Thioredoxin family protein from Desulfobacterales, the target: MGEPIEAEKPQGLEVKVLGPGCPNCEKLEQMVYQVMETENIIGSVEHVRDLEEIASYGLVGLPALVINGEVKSVGRFPRESQLRDWFEQAAVHGH
Starting binder, a 64-residue minibinder: SMKRALLRRAIAAYDENVDAFNRIRDSRSPDDIMRKAILRMNIDFHRRLIAKLEREIAADEANQ

Backbone model:
């Protein structure tokens, strides 16, 4: 049947928020969704809470934000403007 | 080994987070209240990671 638009596999951001279930980790996840909505960015957001999965990233700070496999922030709550910049950079660099 | 390298980094991060918490322990500013909550979460996380890695390293050595 008809396919969704996928001619070149461009587009969705893959965003992961790493951290145990805490209010600040949940706030970060909510901010990610809000920025994606306001910037009309298509993507997925996963909140990774499992200690073993978090540890596999080899990083030593939480919460952590990973965009398209690249760690952008560890051990701090980023400002919304920084998140917007990272998302815009990821969209410009494509894949 | 990769586990031992991660263990050393987790211990250093634990110590650094404790020091940072102590530097702002008595601050009541909203930014520092948020920072202390993040530091407390990281202290707990690194404690658990350290324990997990120590158990895994011990298990790996027992399988030799």
């Amino acid at each position: 049947m008809g396919e969704p638009i996928e001619a070149e596999k461009p587009q969705g951001l893959e965003v992961k928020v790493l951290g145990p279930g805490c209010p600040n980790c949940e706030k970060l996840e909510q901010m990610v969704y809000q920025v994606m909505e306001t910037e009309n960015i298509i993507g997925s957001v996963e909140h990774v809470r499992d200690l073993e999965e978090i540890a596999s990233y080899g990083l030593v700070g939480l919460p952590a934000l990973v965009i398209n496999g690249e760690v952008k922030s560890v051990g701090r709550f980023p400002r919304e403007s920084q998140l917007r910049d990272w998302f815009e950079q990821a969209a410009v660099h494509g894949h | 080994s990769m586990k031992r390298a991660l263990l050393r980094r987790a211990i250093a991060a634990y110590d650094e987070n404790v020091d940072a918490f102590n530097r702002i322990r008595d601050s009541r500013s909203p930014d520092d209240i948020m920072r202390k909550a993040i530091l407390r979460m990281n202290i707990d996380f690194h404690r658990r990671l350290i324990a997990k890695l120590e158990r895994e390293i011990a298990a790996d050595e027992a399988n030799q």

Everything said here about structures and binding effects is a likely but unverified prediction from a structural model, not a measurement.

### Alanine 13 to isoleucine, asparagine 42 to tryptophan

The first mutant carries two swaps. Ala13 sits on the binder's first helix and Asn42 on its second. Neither has a contact to report, because the model finds no settled way to dock the starting design on the target.

Swapped into the template, the paired change is predicted to impair binding to the target, so the starting design stays as the template. The mutant has no settled pose either, so the contacts can't explain the drop. Nor can the pair show which swap matters more.

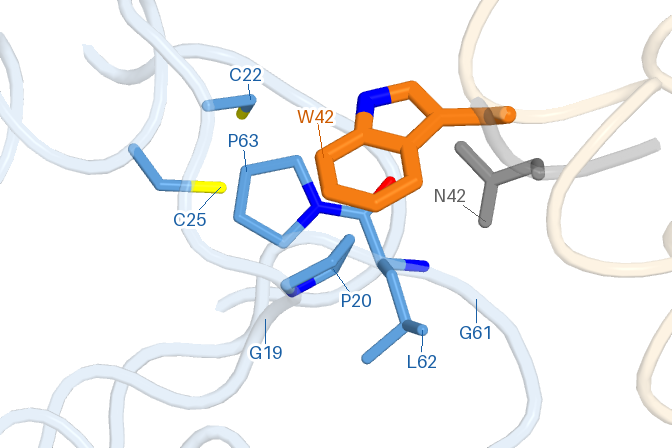
Close-up of asparagine 42 to tryptophan, with the old side chain in gray, the new one in orange and target residues, including Cys22, Cys25, Leu62 and Pro63, in blue. Dashes in these pictures mark polar contacts in a single prediction; a bond that most other predictions lack is treated as absent in the text.

### Isoleucine 38 to leucine

Ile38 is on the binder's second helix. It too lacks a dependable contact in the template, and leucine is a swap between two greasy side chains of equal size.

Under isoleucine 38 to leucine, predicted binding to the target is essentially unaffected, and the template stays as it was. There is still no settled pose. A change this mild in size and polarity may simply have little to act on while the binder isn't firmly placed.

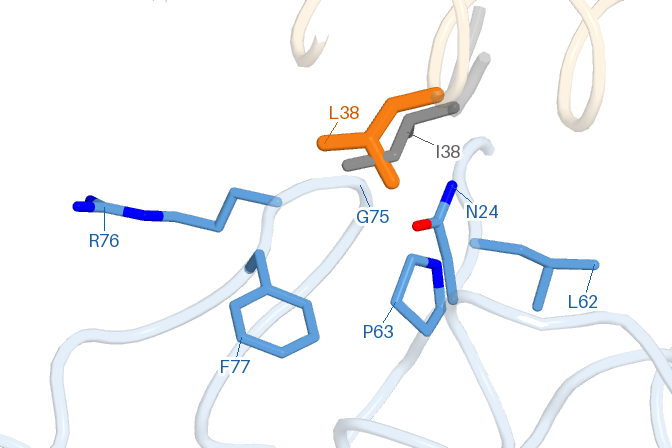
Close-up of isoleucine 38 to leucine, with target residues Asn24, Leu62, Pro63, Arg76 and Phe77.

### Alanine 13 to tyrosine

Back to position 13 on the first helix, this time alone. Alanine offers only a methyl group, and in the template it has no reliable contact with the target.

The predicted binding call for alanine 13 to tyrosine against the target is a gain, and a large one. Tyr13 joins the template. The model now places the binder with confidence, and Tyr13 lies against the target's Val60 and Gly61. The likely reason is size: an aromatic ring gives the first helix a broad surface to press on this loop, which a methyl group can't.

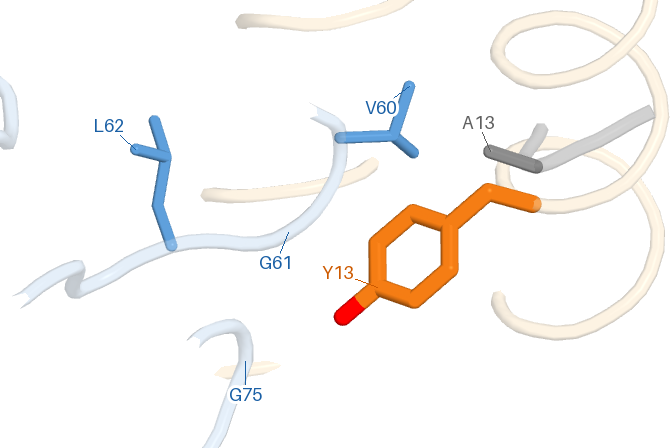
Close-up of alanine 13 to tyrosine, with target residues Val60, Gly61, Leu62 and Gly75.

### Alanine 37 to serine, isoleucine 38 to methionine

These two swaps are neighbors on the second helix. In the template, Ala37 only grazes the target's Asn24, and Ile38 has equally light contact with Asn24 and Leu62.

Swapped into the template, the paired change is predicted to boost binding to the target, and both swaps are kept. Met38 now packs against the target's Pro63, while Ser37 still just brushes Asn24. Elsewhere, the binder's Met41 loses its packing on Cys25. Methionine's longer, flexible side chain may reach the proline better, but the two swaps arrived together, so the credit can't be divided.

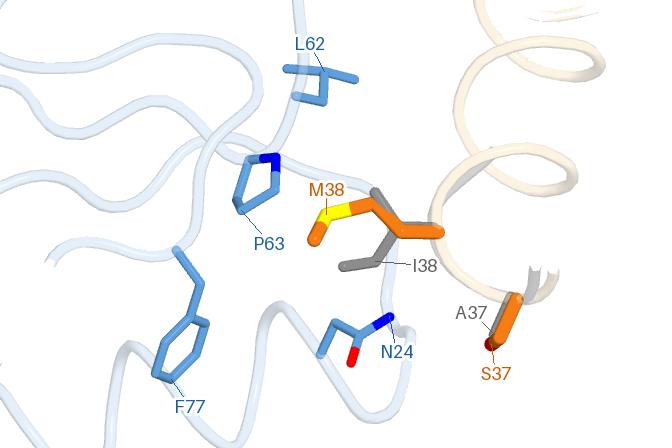
Close-up of isoleucine 38 to methionine and alanine 37 to serine, with target residues Asn24, Leu62, Pro63 and Phe77.

### Leucine 49 to isoleucine

Leu49 sits further along the second helix, where it packs on the target's Leu51. Isoleucine has the same atoms arranged in a different shape.

Under leucine 49 to isoleucine, predicted binding to the target is worse, and the template keeps its leucine. Oddly, Ile49 touches more: it packs on both Leu51 and Ala55 of the target. Binder residues Met41 and Lys52 also pick up packing, on Cys25 and Ala55. One thing does go missing, the hydrogen bond from binder Arg9 to the backbone of target Gly58. That may contribute, but the contacts don't settle the matter.

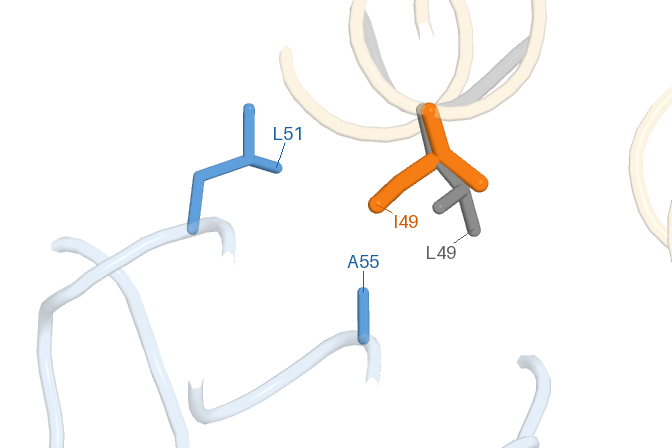
Close-up of leucine 49 to isoleucine, with target residues Leu51 and Ala55.

### Asparagine 42 to threonine

Asn42, in the middle of the second helix, hydrogen-bonds to the backbone of the target's Leu62 and packs on that same residue.

The predicted binding call for asparagine 42 to threonine against the target is a gain, and Thr42 enters the template. It keeps the hydrogen bond to Leu62's backbone and packs on Gly61. The first helix shifts its contacts too: Tyr13 now packs on Leu59, Glu16 packs on Val60, and Asn17 hydrogen-bonds to Val60's backbone, while Leu6 and Arg9 lose their contacts with Gly58. Threonine probably suits this spot because it is compact and pairs a polar hydroxyl with a greasy methyl.

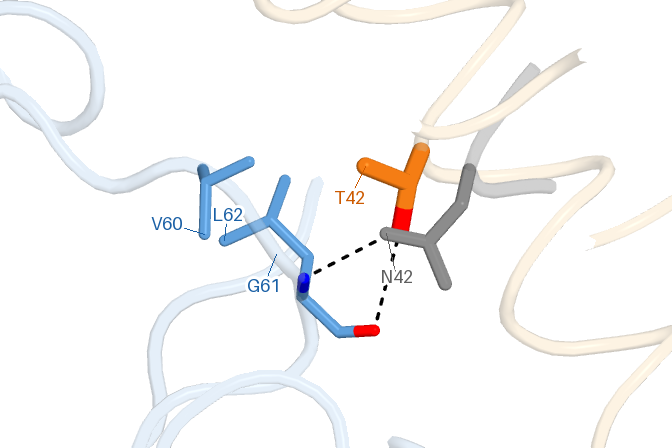
Close-up of asparagine 42 to threonine, with target residues Val60, Gly61 and Leu62.

### Arginine 9 to methionine

Arg9 is near the start of the first helix. In the current template it makes only glancing contact with the target's Ala55 and Gly58.

Swapped into the template, the arginine 9 to methionine change is predicted to impair binding to the target severely, so arginine stays. The contacts don't show why: Met9 packs on Gly58, and the binder's His46 even gains a hydrogen bond to Leu59's backbone. One possibility is the lost positive charge, since the target's sequence is rich in acidic residues.

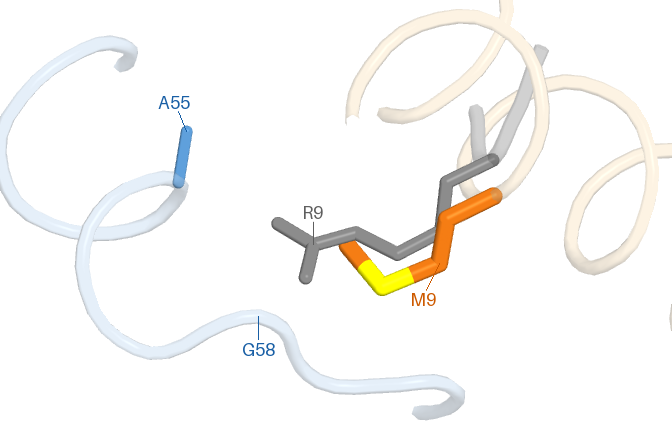
Close-up of arginine 9 to methionine, with target residues Ala55 and Gly58.

### Tyrosine 13 to alanine

This swap returns position 13 to its original residue, now in a changed template. Tyr13 hydrogen-bonds to the backbone of the target's Gly58 and packs on Leu59 and Val60.

Under tyrosine 13 to alanine, predicted binding to the target is far worse, and tyrosine stays. Ala13 retains only some packing on Val60. Binder His46 moves its hydrogen bond from Val60's backbone to Leu59's, and Met34 loses its packing on Phe77. The missing aromatic bulk is the likeliest cause.

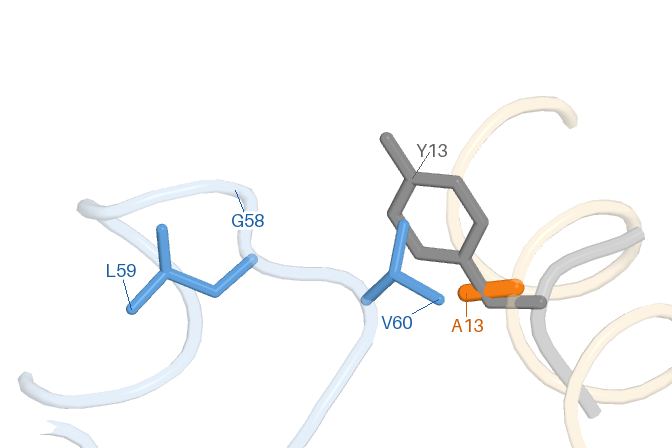
Close-up of tyrosine 13 to alanine, with target residues Gly58, Leu59 and Val60.

### Leucine 49 to methionine

Leu49 now packs on the target's Ala55. Methionine is still greasy, but longer and unbranched.

The predicted binding call for leucine 49 to methionine against the target is a loss, and a large one. The template is unchanged. As with isoleucine, the new side chain gains a contact, packing on both Leu51 and Ala55, so the contact list again fails to explain the result. Leucine's particular shape may matter here more than the number of neighbors.

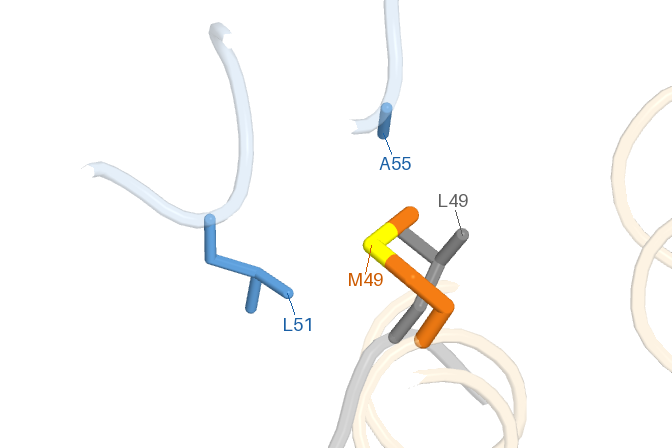
Close-up of leucine 49 to methionine, with target residues Leu51 and Ala55.

### Asparagine 17 to alanine

Asn17, on the first helix, hydrogen-bonds to the backbone of the target's Val60.

Swapped into the template, the asparagine 17 to alanine change is predicted to impair binding to the target, so asparagine stays. Ala17 has no lasting contact with the target, and neighboring Glu16 loses its packing on Val60. Alanine's side chain can't form hydrogen bonds, which probably accounts for at least part of the loss.

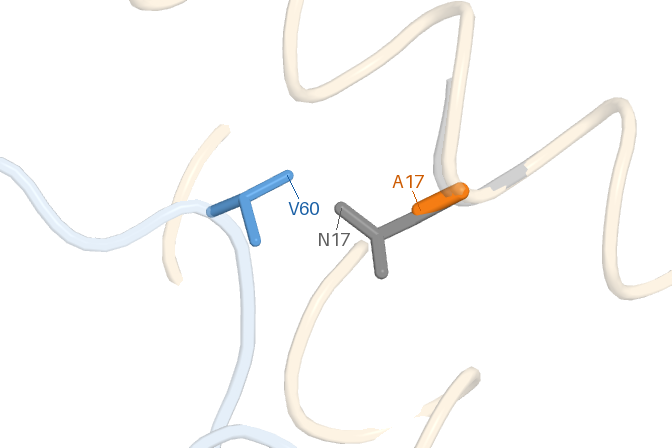
Close-up of asparagine 17 to alanine, with target residue Val60.

### Methionine 38 to leucine

Met38 packs on the target's Pro63 and Arg76. Leucine is shorter and branched.

Under methionine 38 to leucine, predicted binding to the target is better, and Leu38 replaces Met38 in the template. It holds on to Pro63 and Arg76 and adds Asn24. Binder Met34 also turns from Phe77 to Asn24. A compact, branched side chain may fill this patch more neatly than a long, flexible one.

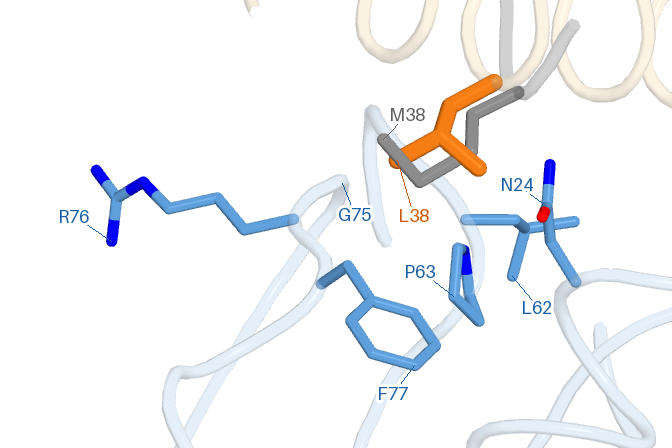
Close-up of methionine 38 to leucine, with target residues Asn24, Leu62, Pro63, Arg76 and Phe77.

### Asparagine 17 to alanine, arginine 48 to histidine

Here the alanine swap at position 17 comes with a second one. Asn17 still hydrogen-bonds to Val60's backbone, while Arg48, on the second helix, has just light contact with the target's Pro20 and Leu51.

The predicted binding call for the pair against the target is a loss, and neither swap is kept. The Asn17 hydrogen bond disappears, as does Glu16's packing on Val60, and His48 merely skims Leu51. The lost hydrogen bond is a fair suspect, given that alanine 17 also did poorly alone. The histidine's own effect stays unknown.

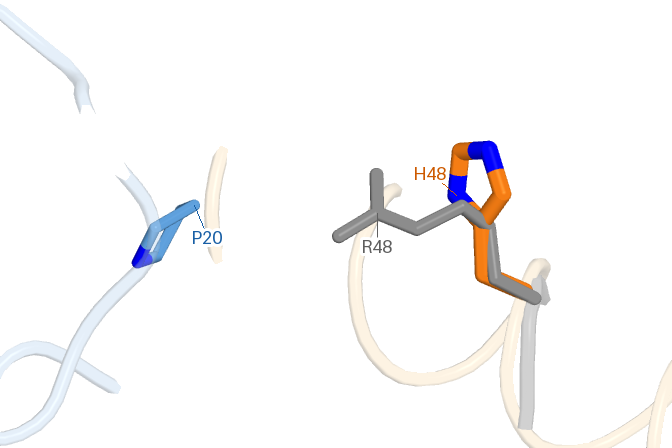
Close-up of arginine 48 to histidine, with target residue Pro20.

### Glutamate 16 to aspartate

Glu16, on the first helix, packs on the target's Val60. Aspartate carries the same charge on a side chain one carbon shorter.

Swapped into the template, the glutamate 16 to aspartate change is predicted to impair binding to the target, and glutamate stays. Asp16 makes no steady contact. Around it, Asn17 loses its hydrogen bond to Val60's backbone, Tyr13 trades Gly58's backbone for Gly61's, and Met34 lets go of Asn24. As the charge is unchanged, the shorter reach is the likely problem.

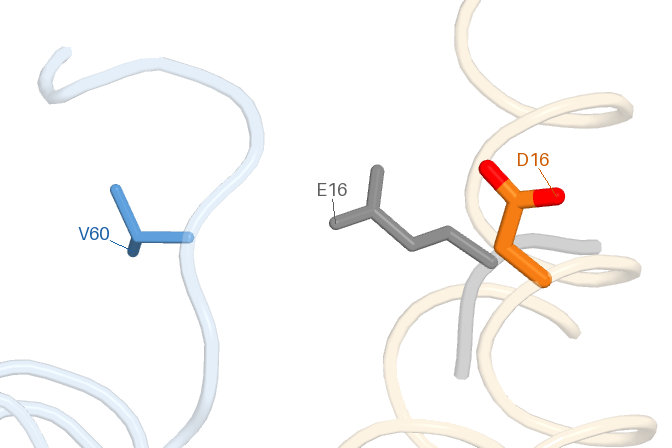
Close-up of glutamate 16 to aspartate, with target residue Val60.

### Lysine 52 to methionine

Lys52, toward the end of the second helix, packs on the target's Leu51 and Glu52 and forms a salt bridge with Glu52.

Under lysine 52 to methionine, predicted binding to the target is about the same, so the template keeps lysine. Met52 packs on the same two residues but can't form the salt bridge. Its greasy contact may roughly make up for the lost charge pairing.

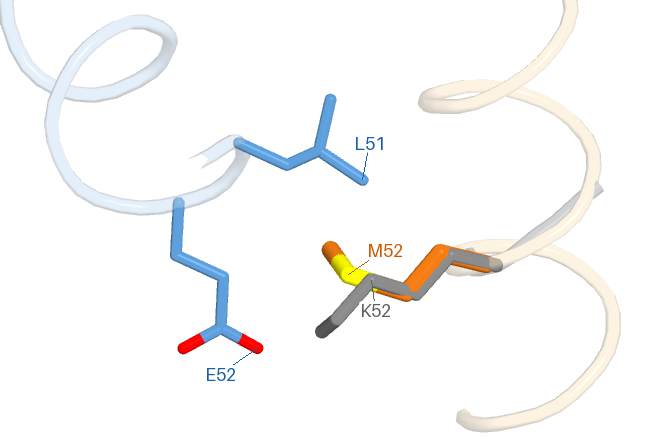
Close-up of lysine 52 to methionine, with target residues Leu51 and Glu52.

### Arginine 9 to lysine, threonine 42 to glutamate

One swap falls on each helix. Arg9 lightly touches the target's Ala55 and Gly58. Thr42 packs on Gly61 and hydrogen-bonds to Leu62's backbone.

The predicted binding call for this pair against the target is a loss, and a large one, so both original residues stay. The model no longer finds a settled pose, leaving no contacts to compare. Glutamate puts a larger, charged group where compact threonine sat, which may be the trouble, but the lysine swap can't be ruled out.

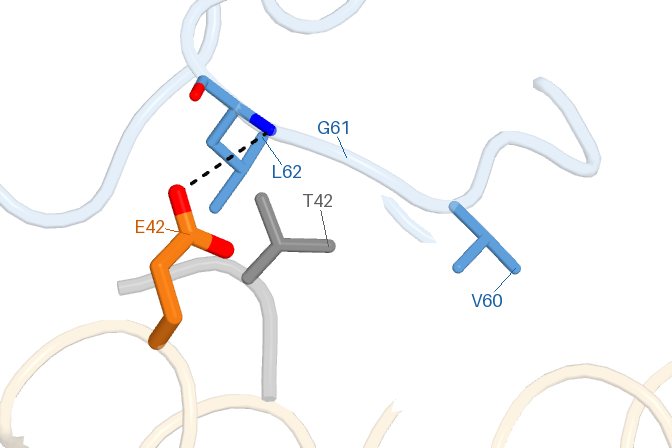
Close-up of threonine 42 to glutamate, with target residues Val60, Gly61 and Leu62.

### Tyrosine 13 to phenylalanine, glutamate 56 to serine

Tyr13 hydrogen-bonds to Gly58's backbone and packs on Leu59 and Val60. Glu56, near the end of the second helix, sits close to the target's Glu52, a like charge.

Swapped into the template, the paired change is not predicted to alter binding to the target noticeably, and the template stands. Phe13 gives up the hydrogen bond but packs on Gly58, Leu59 and Val60, while Ser56 has no steady contact. The retained aromatic ring may explain the even result. Equally, relief of the charge repulsion could be hiding a small cost at position 13.

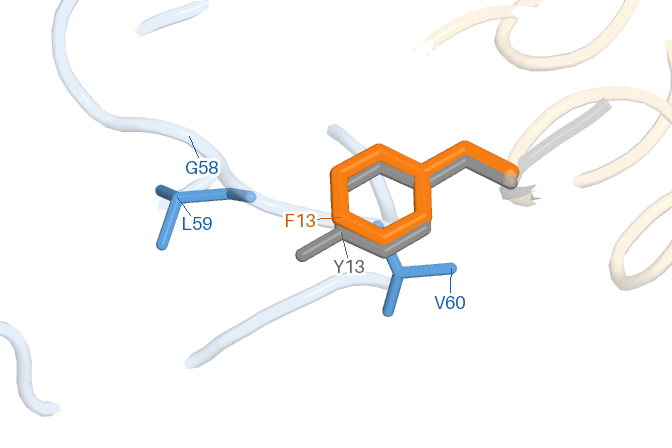
Close-up of tyrosine 13 to phenylalanine, with target residues Gly58, Leu59 and Val60.

### The final design

The best design is the template as it now stands: the starting binder with Tyr13, Ser37, Leu38 and Thr42. Its predicted binding is far better than the start's.

Final binder: SMKRALLRRAIAYYDENVDAFNRIRDSRSPDDIMRKSLLRMTIDFHRRLIAKLEREIAADEANQ

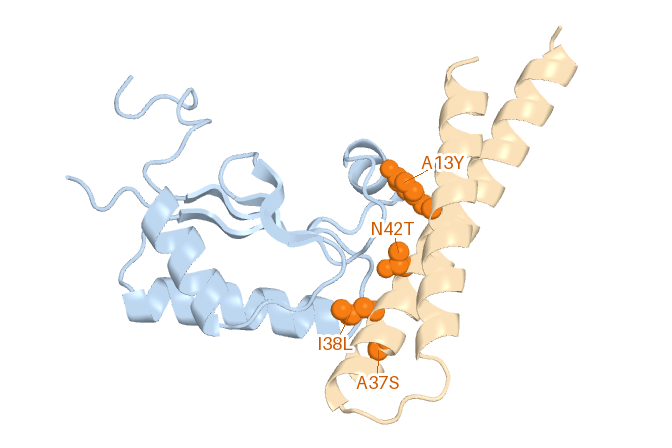
The whole final complex, with the target in pale blue, the binder in pale orange and the side chains that differ from the start as orange spheres.

### What this target wants from a binder

The predictions favor two helices that grip the target's loop from Gly58 to Pro63. On the first helix, position 13 wants an aromatic side chain: tyrosine brings a large gain and alanine a large loss, while phenylalanine looks tolerable, though it was tested only alongside another swap. Position 16 favors glutamate's reach over aspartate's, and position 17 favors a side chain that can hydrogen-bond to Val60's backbone. Arginine is the safe choice at position 9. Methionine does badly there, and lysine has no clean test.

On the second helix, position 42 favors small, partly polar threonine. Tryptophan and glutamate both appeared in losing pairs, so bulk or negative charge there is a risk, not a proven fault. Position 38 favors a greasy side chain, with leucine ahead of methionine once the binder is docked. Serine 37 hydrogen-bonds to Asn24 in the final model, but its separate value is untested. Position 49 should stay leucine, even though the contacts don't say why. Position 52 accepts lysine or methionine.

Met41 and Phe45 were never varied, yet they supply much of the greasy packing. Met41 covers Pro20, Leu62, Pro63 and the cysteines Cys22 and Cys25, and Phe45 covers Leu51, Ile54, Ala55 and Leu62. Keeping them greasy is a sensible default. The broader caution is that added contacts alone don't promise a better prediction, as both swaps at position 49 show.